Mutations in a nanobody against a Bacteroidota nucleotidyl transferase domain protein

A tyrosine on a helix of the target was the most distinctive residue of this site, with phenylalanines and a leucine close by and a short strand alongside. The target was a polymerase nucleotidyl transferase domain-containing protein from Bacteroidota, and the binder was a nanobody (VHH). Every structure and outcome described here was computed rather than measured.

Target sequence: MNKKSVLERLSTLKMPLMAVGVSQLGLFGSTVRGENTRKSDIDILIDFSEGQETYFNFLNACNILQEAFGKIKLDVVTKKGLSPYIGETILNEVEYV

Starting nanobody: EVQLVESGGGLVQPGRSLTLSCAASGFTFDFDHAGWYRQAPGKQRELVAAIEDDEGQYADSVKGRFTISRDNAKNSIYLQMNSLRPEDTALYYCARHLISRGRRLYSYWGQGTQVTVSS

Co-folded model of the target and the binder:
Amino acid sequence: MNKKSVLERLSTLKMPLMAVGVSQLGLFGSTVRGENTRKSDIDILIDFSEGQETYFNFLNACNILQEAFGKIKLDVVTKKGLSPYIGETILNEVEYV
Amino acid sequence: EVQLVESGGGLVQPGRSLTLSCAASGFTFDFDHAGWYRQAPGKQRELVAAIEDDEGQYADSVKGRFTISRDNAKNSIYLQMNSLRPEDTALYYCARHLISRGRRLYSYWGQGTQVTVSS
Repeated sequence: MNKKSVLERLSTLKMPLMAVGVSQLGLFGSTVRGENTRKSDIDILIDFSEGQETYFNFLNACNILQEAFGKIKLDVVTKKGLSPYIGETILNEVEYV
Repeated sequence: EVQLVESGGGLVQPGRSLTLSCAASGFTFDFDHAGWYRQAPGKQRELVAAIEDDEGQYADSVKGRFTISRDNAKNSIYLQMNSLRPEDTALYYCARHLISRGRRLYSYWGQGTQVTVSS
């Protein structure tokens, strides 16, 4: 899937994801840069509202995303889970919906 | 290759109990991060129970009736389902999740076992 199609699909998921505590939803990685191939993961950044980052909510968010993208491999990363070495790069390129 | 196989489903009357099992084949590995999901016809798949290490969390619809557990010696997780209701009818899937620092790296999924609760 290309960048535009991924962002459009992510936009349709904002309401269901908000219901499980997600406050920010964005695309990063090779797909946001237009460098992805058919075998590339789709890299998705999420952030939760204060007090909503539980294991159960994280798995629900992942399930909602995976259902929407079918068999495509997703890399779902929380803002809290960003590496201190590459997190700035991710945050500079992420496109939120 | 790792495969997950669910078992223990069946047809039961309301108010009865079932125990679902999920066993990994191929490798012995810990079920540190796992979940049970279900999907009824025409509905989206939903998470019903999740286990992180030894702590279980549950959807409101099953809290107090379902219990997730694991037995790493048997390379398995379980879902004890008590006080079953017709709305619990679904295809039940187990999943094992590889998670690091708030990042889901990969998941293994089973093919599902059918639970039907009917009079």

Numbering is sequential along each chain and follows no antibody scheme. In the starting model, that tyrosine, Tyr55, lay against nanobody residues His33, Ala50 and Glu52. The nanobody's framework also took part, with Leu47 covering target Phe56, Leu59 and Asn60, Tyr37 resting on target Asn63, and Arg45 making polar contacts with target Asn63 and Glu67. CDR3 stretched from the helix to the strand. Each mutant was made from the current lead, the best design up to that point, and compared with it.

His97Leu, in CDR3, ranked far worse than the starting design. The histidine had rested against target Leu59, and with leucine in its place the complex could not be modelled reliably. Leucine might seem a natural partner for another leucine, but the flat shape or polarity of the histidine ring may have mattered. The contacts could not settle this.

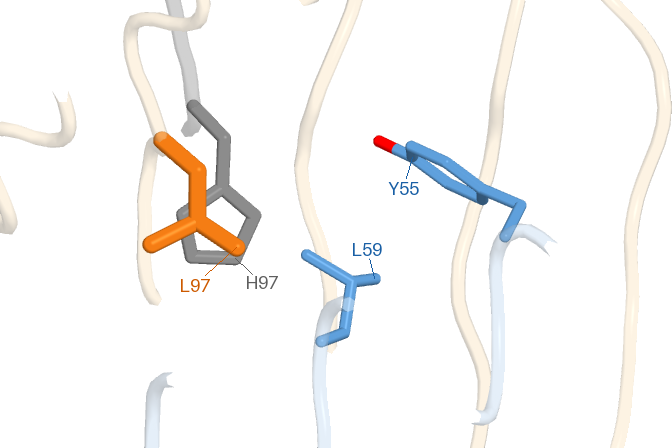
His97Leu near target Tyr55 and Leu59, with the old side chain in gray, the new one in orange and target residues in blue. Dashes in these pictures mark polar contacts in a single prediction; the description keeps to bonds found in a majority of the models.

In CDR1, His33Phe left the ranking essentially unchanged and was not kept. The new ring lay against target Tyr55 much as the old one had. Nanobody Ala34 lost its backbone hydrogen bond to Tyr55, Ala50 lost its packing there, and Gln57 no longer bonded to the backbone of target Phe56, which suggests that these contacts were dispensable.

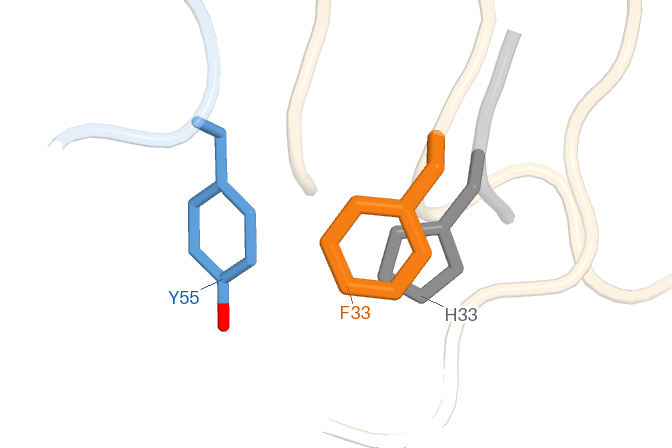
His33Phe beside target Tyr55.

The CDR2 mutation Ile51Val was computed to be neutral. Both side chains only grazed target Tyr55, so removing a carbon altered little at the interface. The starting design remained the current lead.

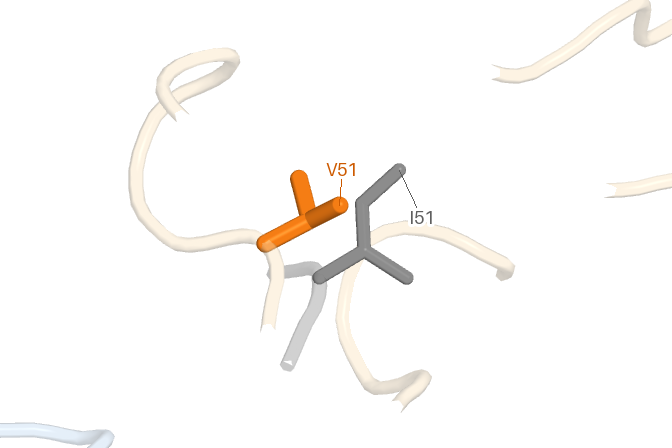
Ile51Val, with no target residue near enough to be drawn.

A mutant combining Ala34Gly in CDR1, Tyr58Asn in CDR2, and Arg103Leu and Leu105Asp in CDR3 was expected to reduce affinity sharply. Arg103 had formed a salt bridge with target Asp75 and leaned on Val77, whereas leucine merely brushed the strand. Nanobody Gly102 also lost its backbone bond to target Thr78, and Ile99 came away from target Phe58. The Ala34 and Gln57 hydrogen bonds disappeared too, while positions 58 and 105 had little or no contact before or after. A loosened CDR3 is a plausible cause, though no single mutation could be blamed.

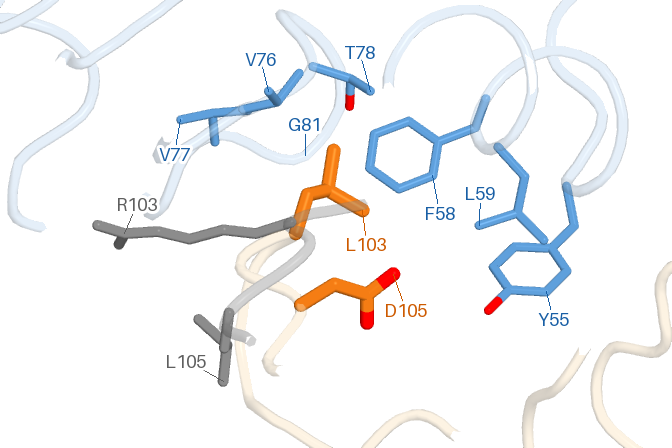
Arg103Leu and Leu105Asp, with target residues including Phe58, Val76, Val77 and Thr78.

Ala50Met, in CDR2, ranked about level with the current lead and was set aside. Methionine reached beyond target Tyr55 to Phe56 and Leu59, while nanobody Glu52 gained a bond to the Tyr55 backbone and Ile99 met Leu59. Losses elsewhere may have offset this: the Ala34 hydrogen bond, the packing of Tyr37 against target Asn63, and the salt bridge from Arg45 to target Glu67.

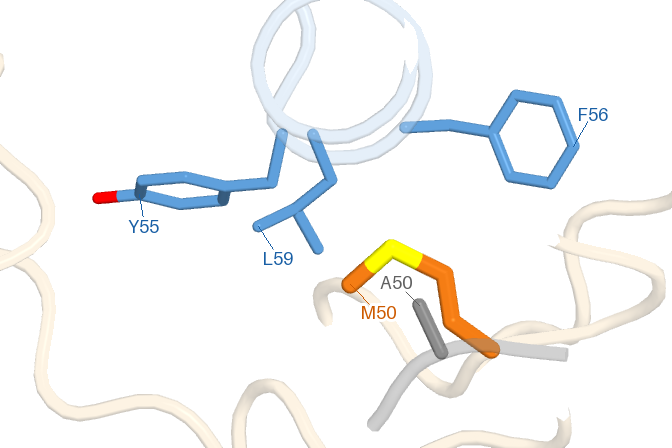
Ala50Met with target Tyr55, Phe56 and Leu59.

The CDR3 mutation Arg104Leu was computed to be favorable, and this mutant became the current lead. Arginine had lain across target Phe58 and Cys62 and hydrogen-bonded to Gln66. Leucine gave up that bond but preserved the packing. This nonpolar patch probably suited a compact hydrocarbon better than a long, charged side chain, which is costly to hold still and to withdraw from water.

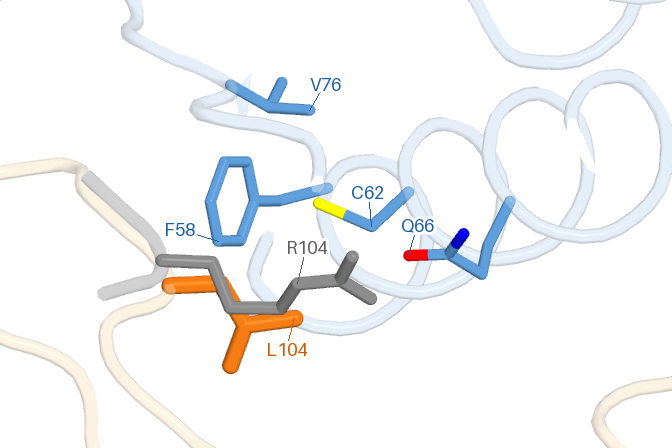
Arg104Leu among target Phe58, Cys62, Gln66 and Val76.

Together, Ile51Val and Tyr58Leu in CDR2 and Gly102Met and Leu104Trp in CDR3 ranked far worse. Met102 lay against target Phe58 but lacked the bonds that glycine's backbone had made to Thr78. Trp104 left target Phe58, stayed on Cys62 and reached Leu59 and Val76, pairing with the Val76 backbone. The mutated CDR2 positions remained peripheral. Elsewhere, nanobody His33 and Ala59 gained contacts, while Ala34, Arg45 and Gln57 lost hydrogen bonds. The bulkier CDR3 residues may have forced the loop into a poorer fit, but their effects were not separated.

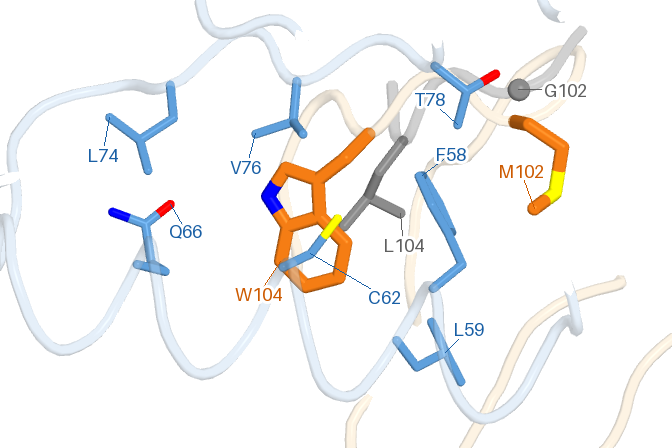
Leu104Trp and Gly102Met, with target residues including Phe58, Leu59, Cys62, Val76 and Thr78.

The CDR3 pair Ile99Thr and Gly102Leu was computed to be unfavorable. Isoleucine had packed against target Tyr55 and Phe58, which the smaller, more polar threonine scarcely reached. Leu102 kept the backbone pairing with target Thr78 and added contact with Gly81, although another bond to Thr78 was lost, as was the one from nanobody Ala34. Either thinner nonpolar packing at 99 or the loss of glycine's flexibility at 102 could account for the result.

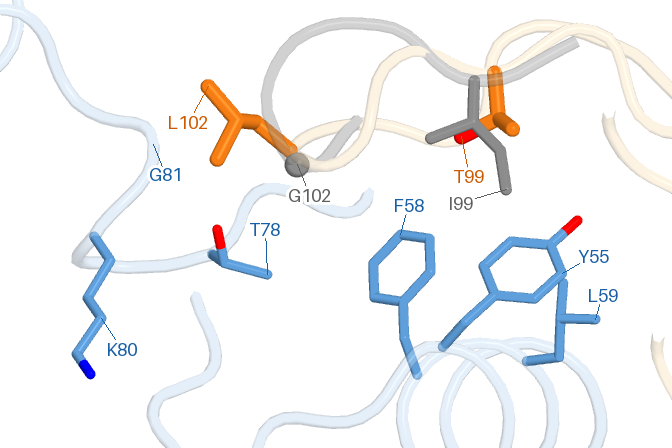
Gly102Leu and Ile99Thr, with target residues including Tyr55, Phe58, Thr78 and Gly81.

His33Val in CDR1, made with Glu52Lys in CDR2, was expected to enhance affinity, and both were carried forward. Valine touched target Leu59 as well as Tyr55, and lysine lay along Tyr55 as glutamate had. Nanobody Ile99 also reached Leu59, and the Arg45 backbone bonded to target Glu67, while the Ala34 and Gln57 hydrogen bonds were lost. Closer nonpolar packing around Leu59 may have helped, although the charge reversal at 52 could also have contributed.

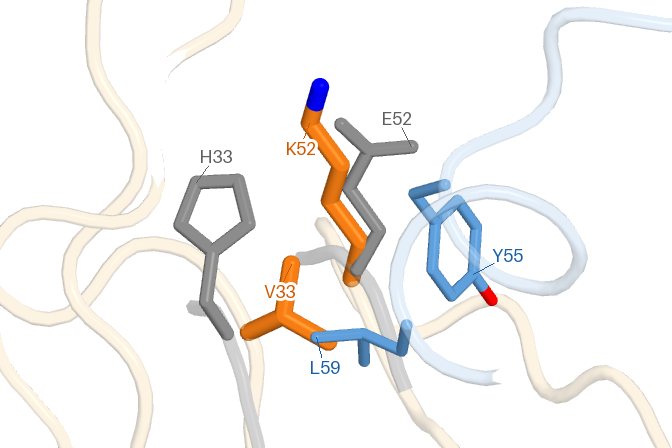
His33Val and Glu52Lys beside target Tyr55 and Leu59.

The ranking hardly moved with Tyr58Phe and Ala59Gly in CDR2 plus Ile99Met and Arg103Tyr in CDR3, so none was retained. The CDR2 residues still only skimmed target Phe56, and methionine took over isoleucine's contacts with target Phe58 and Leu59. Tyr103 lost the salt bridge to target Asp75 but stayed against Val77. In this combination at least, the charge at 103 seemed replaceable when the packing survived.

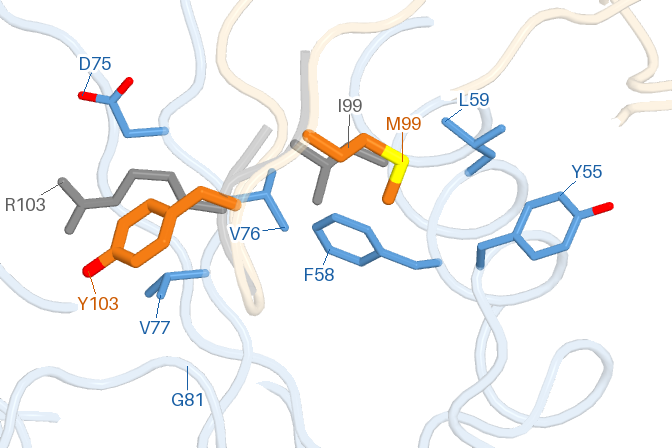
Arg103Tyr and Ile99Met, with target residues including Phe58, Leu59, Asp75 and Val77.

Glu55Asp, in CDR2, was expected to leave affinity about the same, and the current lead stood. This nanobody residue bonded to target Tyr55 through its backbone, an interaction that the shorter acidic side chain left intact.

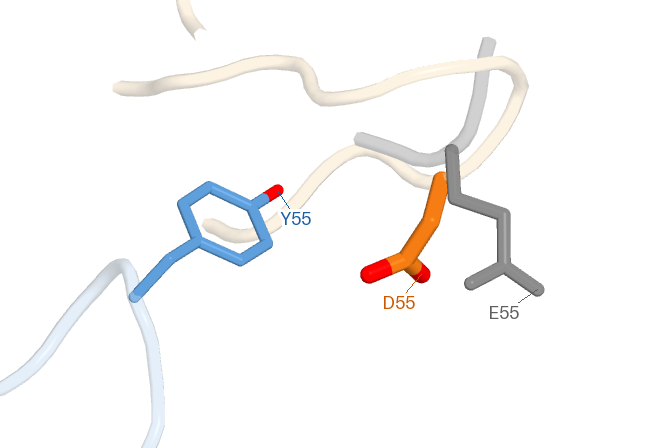
Glu55Asp next to target Tyr55.

The neighboring CDR2 mutations Tyr58Phe and Ala59Pro were computed to make no appreciable difference and were not kept. Proline settled against target Phe56, which alanine had only brushed, while position 58 stayed marginal. Extra contact at this edge of the site apparently counted for little.

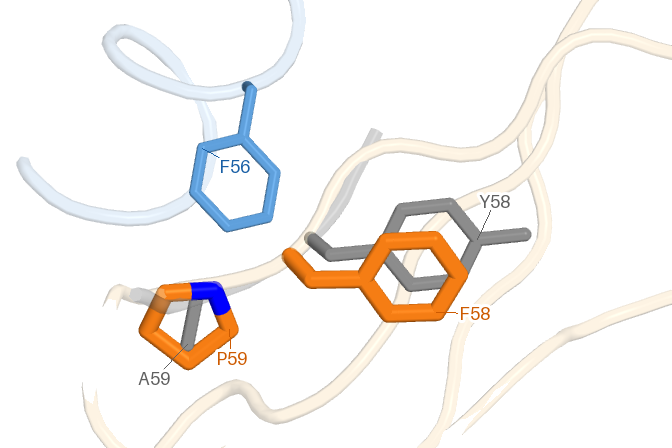
Ala59Pro and Tyr58Phe near target Phe56.

A mutant carrying Thr28Ile in CDR1, Glu55Asp in CDR2, and Arg101Gly and Leu104Ile in CDR3 ranked better and became the current lead. Ile104 held target Phe58 and Cys62 and extended to Leu59. Asp55 now made a side-chain hydrogen bond to target Tyr55 in addition to its backbone bond. Position 28 had no lasting contact with the target, and position 101 stayed at the fringe near target Gly81. The added packing and hydrogen bond are plausible contributors, but Glu55Asp alone had been neutral, and the gain could be assigned only to the set.

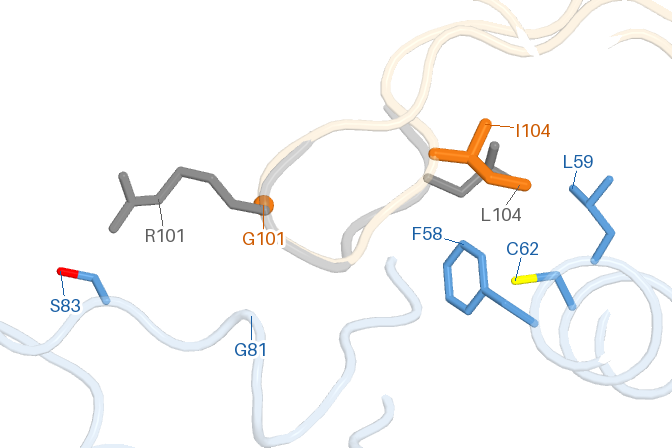
Leu104Ile and Arg101Gly, with target residues including Phe58, Leu59, Cys62 and Gly81.

With Ala59Tyr in CDR2, predicted affinity was much the same, and alanine was retained. Despite its size, tyrosine made only the same glancing contact with target Phe56, in keeping with the tolerance already seen for glycine and proline here.

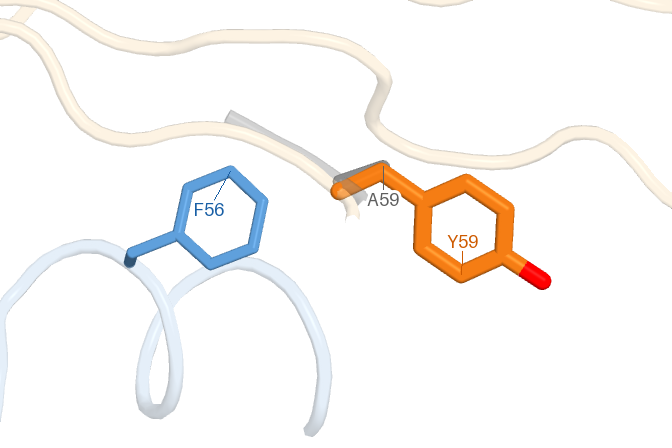
Ala59Tyr near target Phe56.

Gly101Ala, in CDR3, ranked on a par with the current lead and did not replace it. Both residues lay just within reach of target Val77 and Gly81, where a methyl group seemed neither to fill a gap nor to obstruct anything.

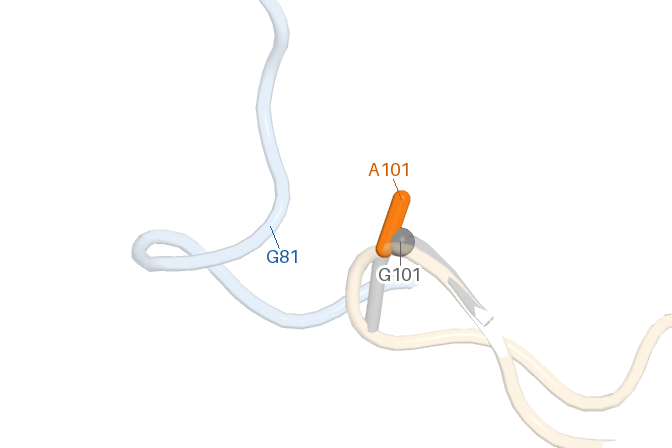
Gly101Ala beside target Gly81.

Pairing Val33Trp in CDR1 with Gly56Phe in CDR2 was computed to be strongly unfavorable. Tryptophan kept contact with target Tyr55 but lost Leu59, and the new phenylalanine found no stable partner on the target. Nanobody Lys52 no longer packed against Tyr55, and the backbone bonds from Asp55 to Tyr55 and from Arg45 to target Glu67 were lost, although Ile99 gained contact with Tyr55. Phenylalanine had earlier been tolerated at 33, so a ring alone was an unlikely cause. Tryptophan's greater bulk, or the removal of a flexible glycine, may have disturbed the loops around the tyrosine.

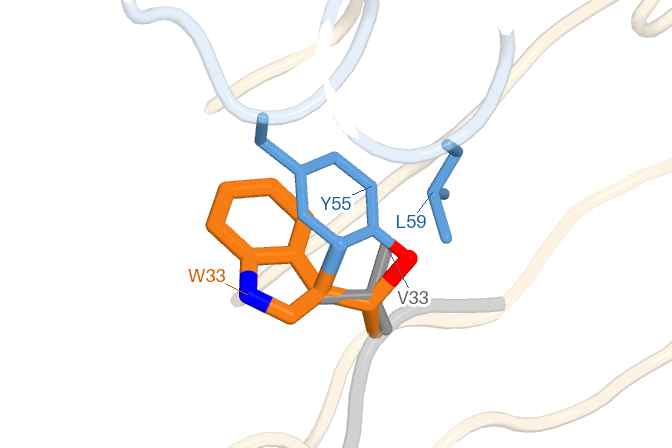
Val33Trp with target Tyr55 and Leu59.

Ile51Leu and Lys52Arg in CDR2, combined with Arg103Leu and Ile104Phe in CDR3, were expected to reduce affinity. Position 51 remained peripheral, Arg52 added a backbone bond to target Tyr55, and Phe104 covered the same target residues as isoleucine. The evident loss was at 103, where leucine gave up both the salt bridge with target Asp75 and firm packing against Val77. This echoed the earlier mutant containing Arg103Leu, though neither tested it alone.

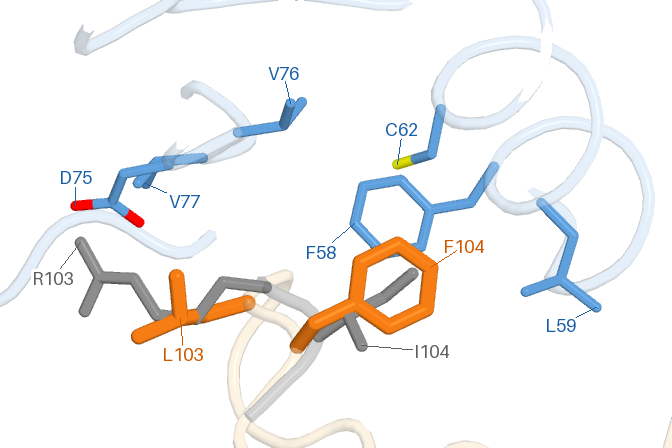
Ile104Phe and Arg103Leu, with target residues including Phe58, Leu59, Cys62, Asp75 and Val77.

Arg103Lys, in CDR3, was computed to be neutral, and arginine stayed. Lysine reproduced the salt bridge to target Asp75 and the packing against Val77, presumably because it also carries a positive charge on a long hydrocarbon stem.

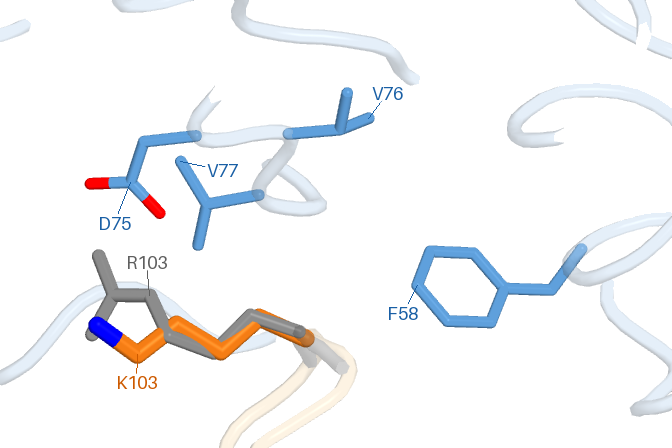
Arg103Lys with target Phe58, Asp75, Val76 and Val77.

The best design overall carried Thr28Ile, His33Val, Glu52Lys, Glu55Asp, Arg101Gly and Arg104Ile, the last reached by way of leucine. It ranked far better than the starting nanobody, and its interface was predicted with confidence.

Final nanobody: EVQLVESGGGLVQPGRSLTLSCAASGFIFDFDVAGWYRQAPGKQRELVAAIKDDDGQYADSVKGRFTISRDNAKNSIYLQMNSLRPEDTALYYCARHLISGGRILYSYWGQGTQVTVSS

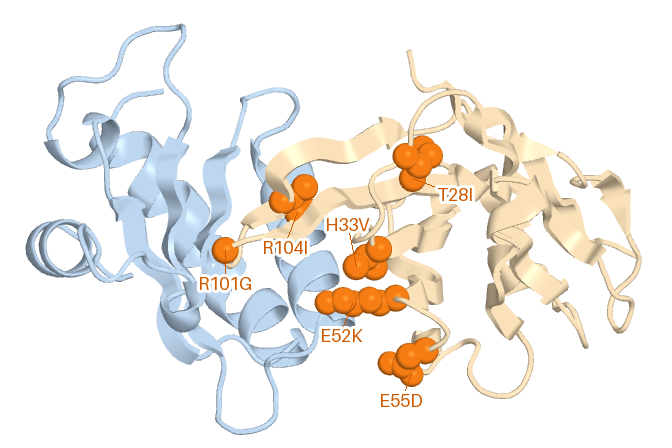
The whole final complex, with the target in pale blue, the nanobody in pale orange and side chains that differ from the start as orange spheres.

Overall, the predictions favored a binder that covered target Tyr55, Phe58, Leu59 and Cys62 with nonpolar side chains of modest size. The clearest case was nanobody position 104, where leucine alone improved on arginine and isoleucine belonged to a further gain. Valine at 33 and isoleucine or methionine at 99 fitted the same pattern, though they were judged only in combinations. Histidine was strongly preferred to leucine at 97. In the best model, nanobody Ala50, Lys52, Asp55 and Gln57 gathered around target Tyr55, while framework Tyr37, Arg45 and Leu47, which were never varied, engaged the helix from Phe56 to Glu67. Along the strand, the predictions favored glycine at 102, paired with the backbone of target Thr78, and a residue at 103 able to pack against target Val77, with arginine or lysine also reaching Asp75.

The predictions argued against leucine at 97 and, less certainly because other mutations came with them, against tryptophan at 33, phenylalanine at 56, threonine at 99, larger residues at 102, leucine at 103 and aromatic residues at 104. Those tried at nanobody positions 50, 51, 58 and 59 brought no predicted gain, even when they added contact.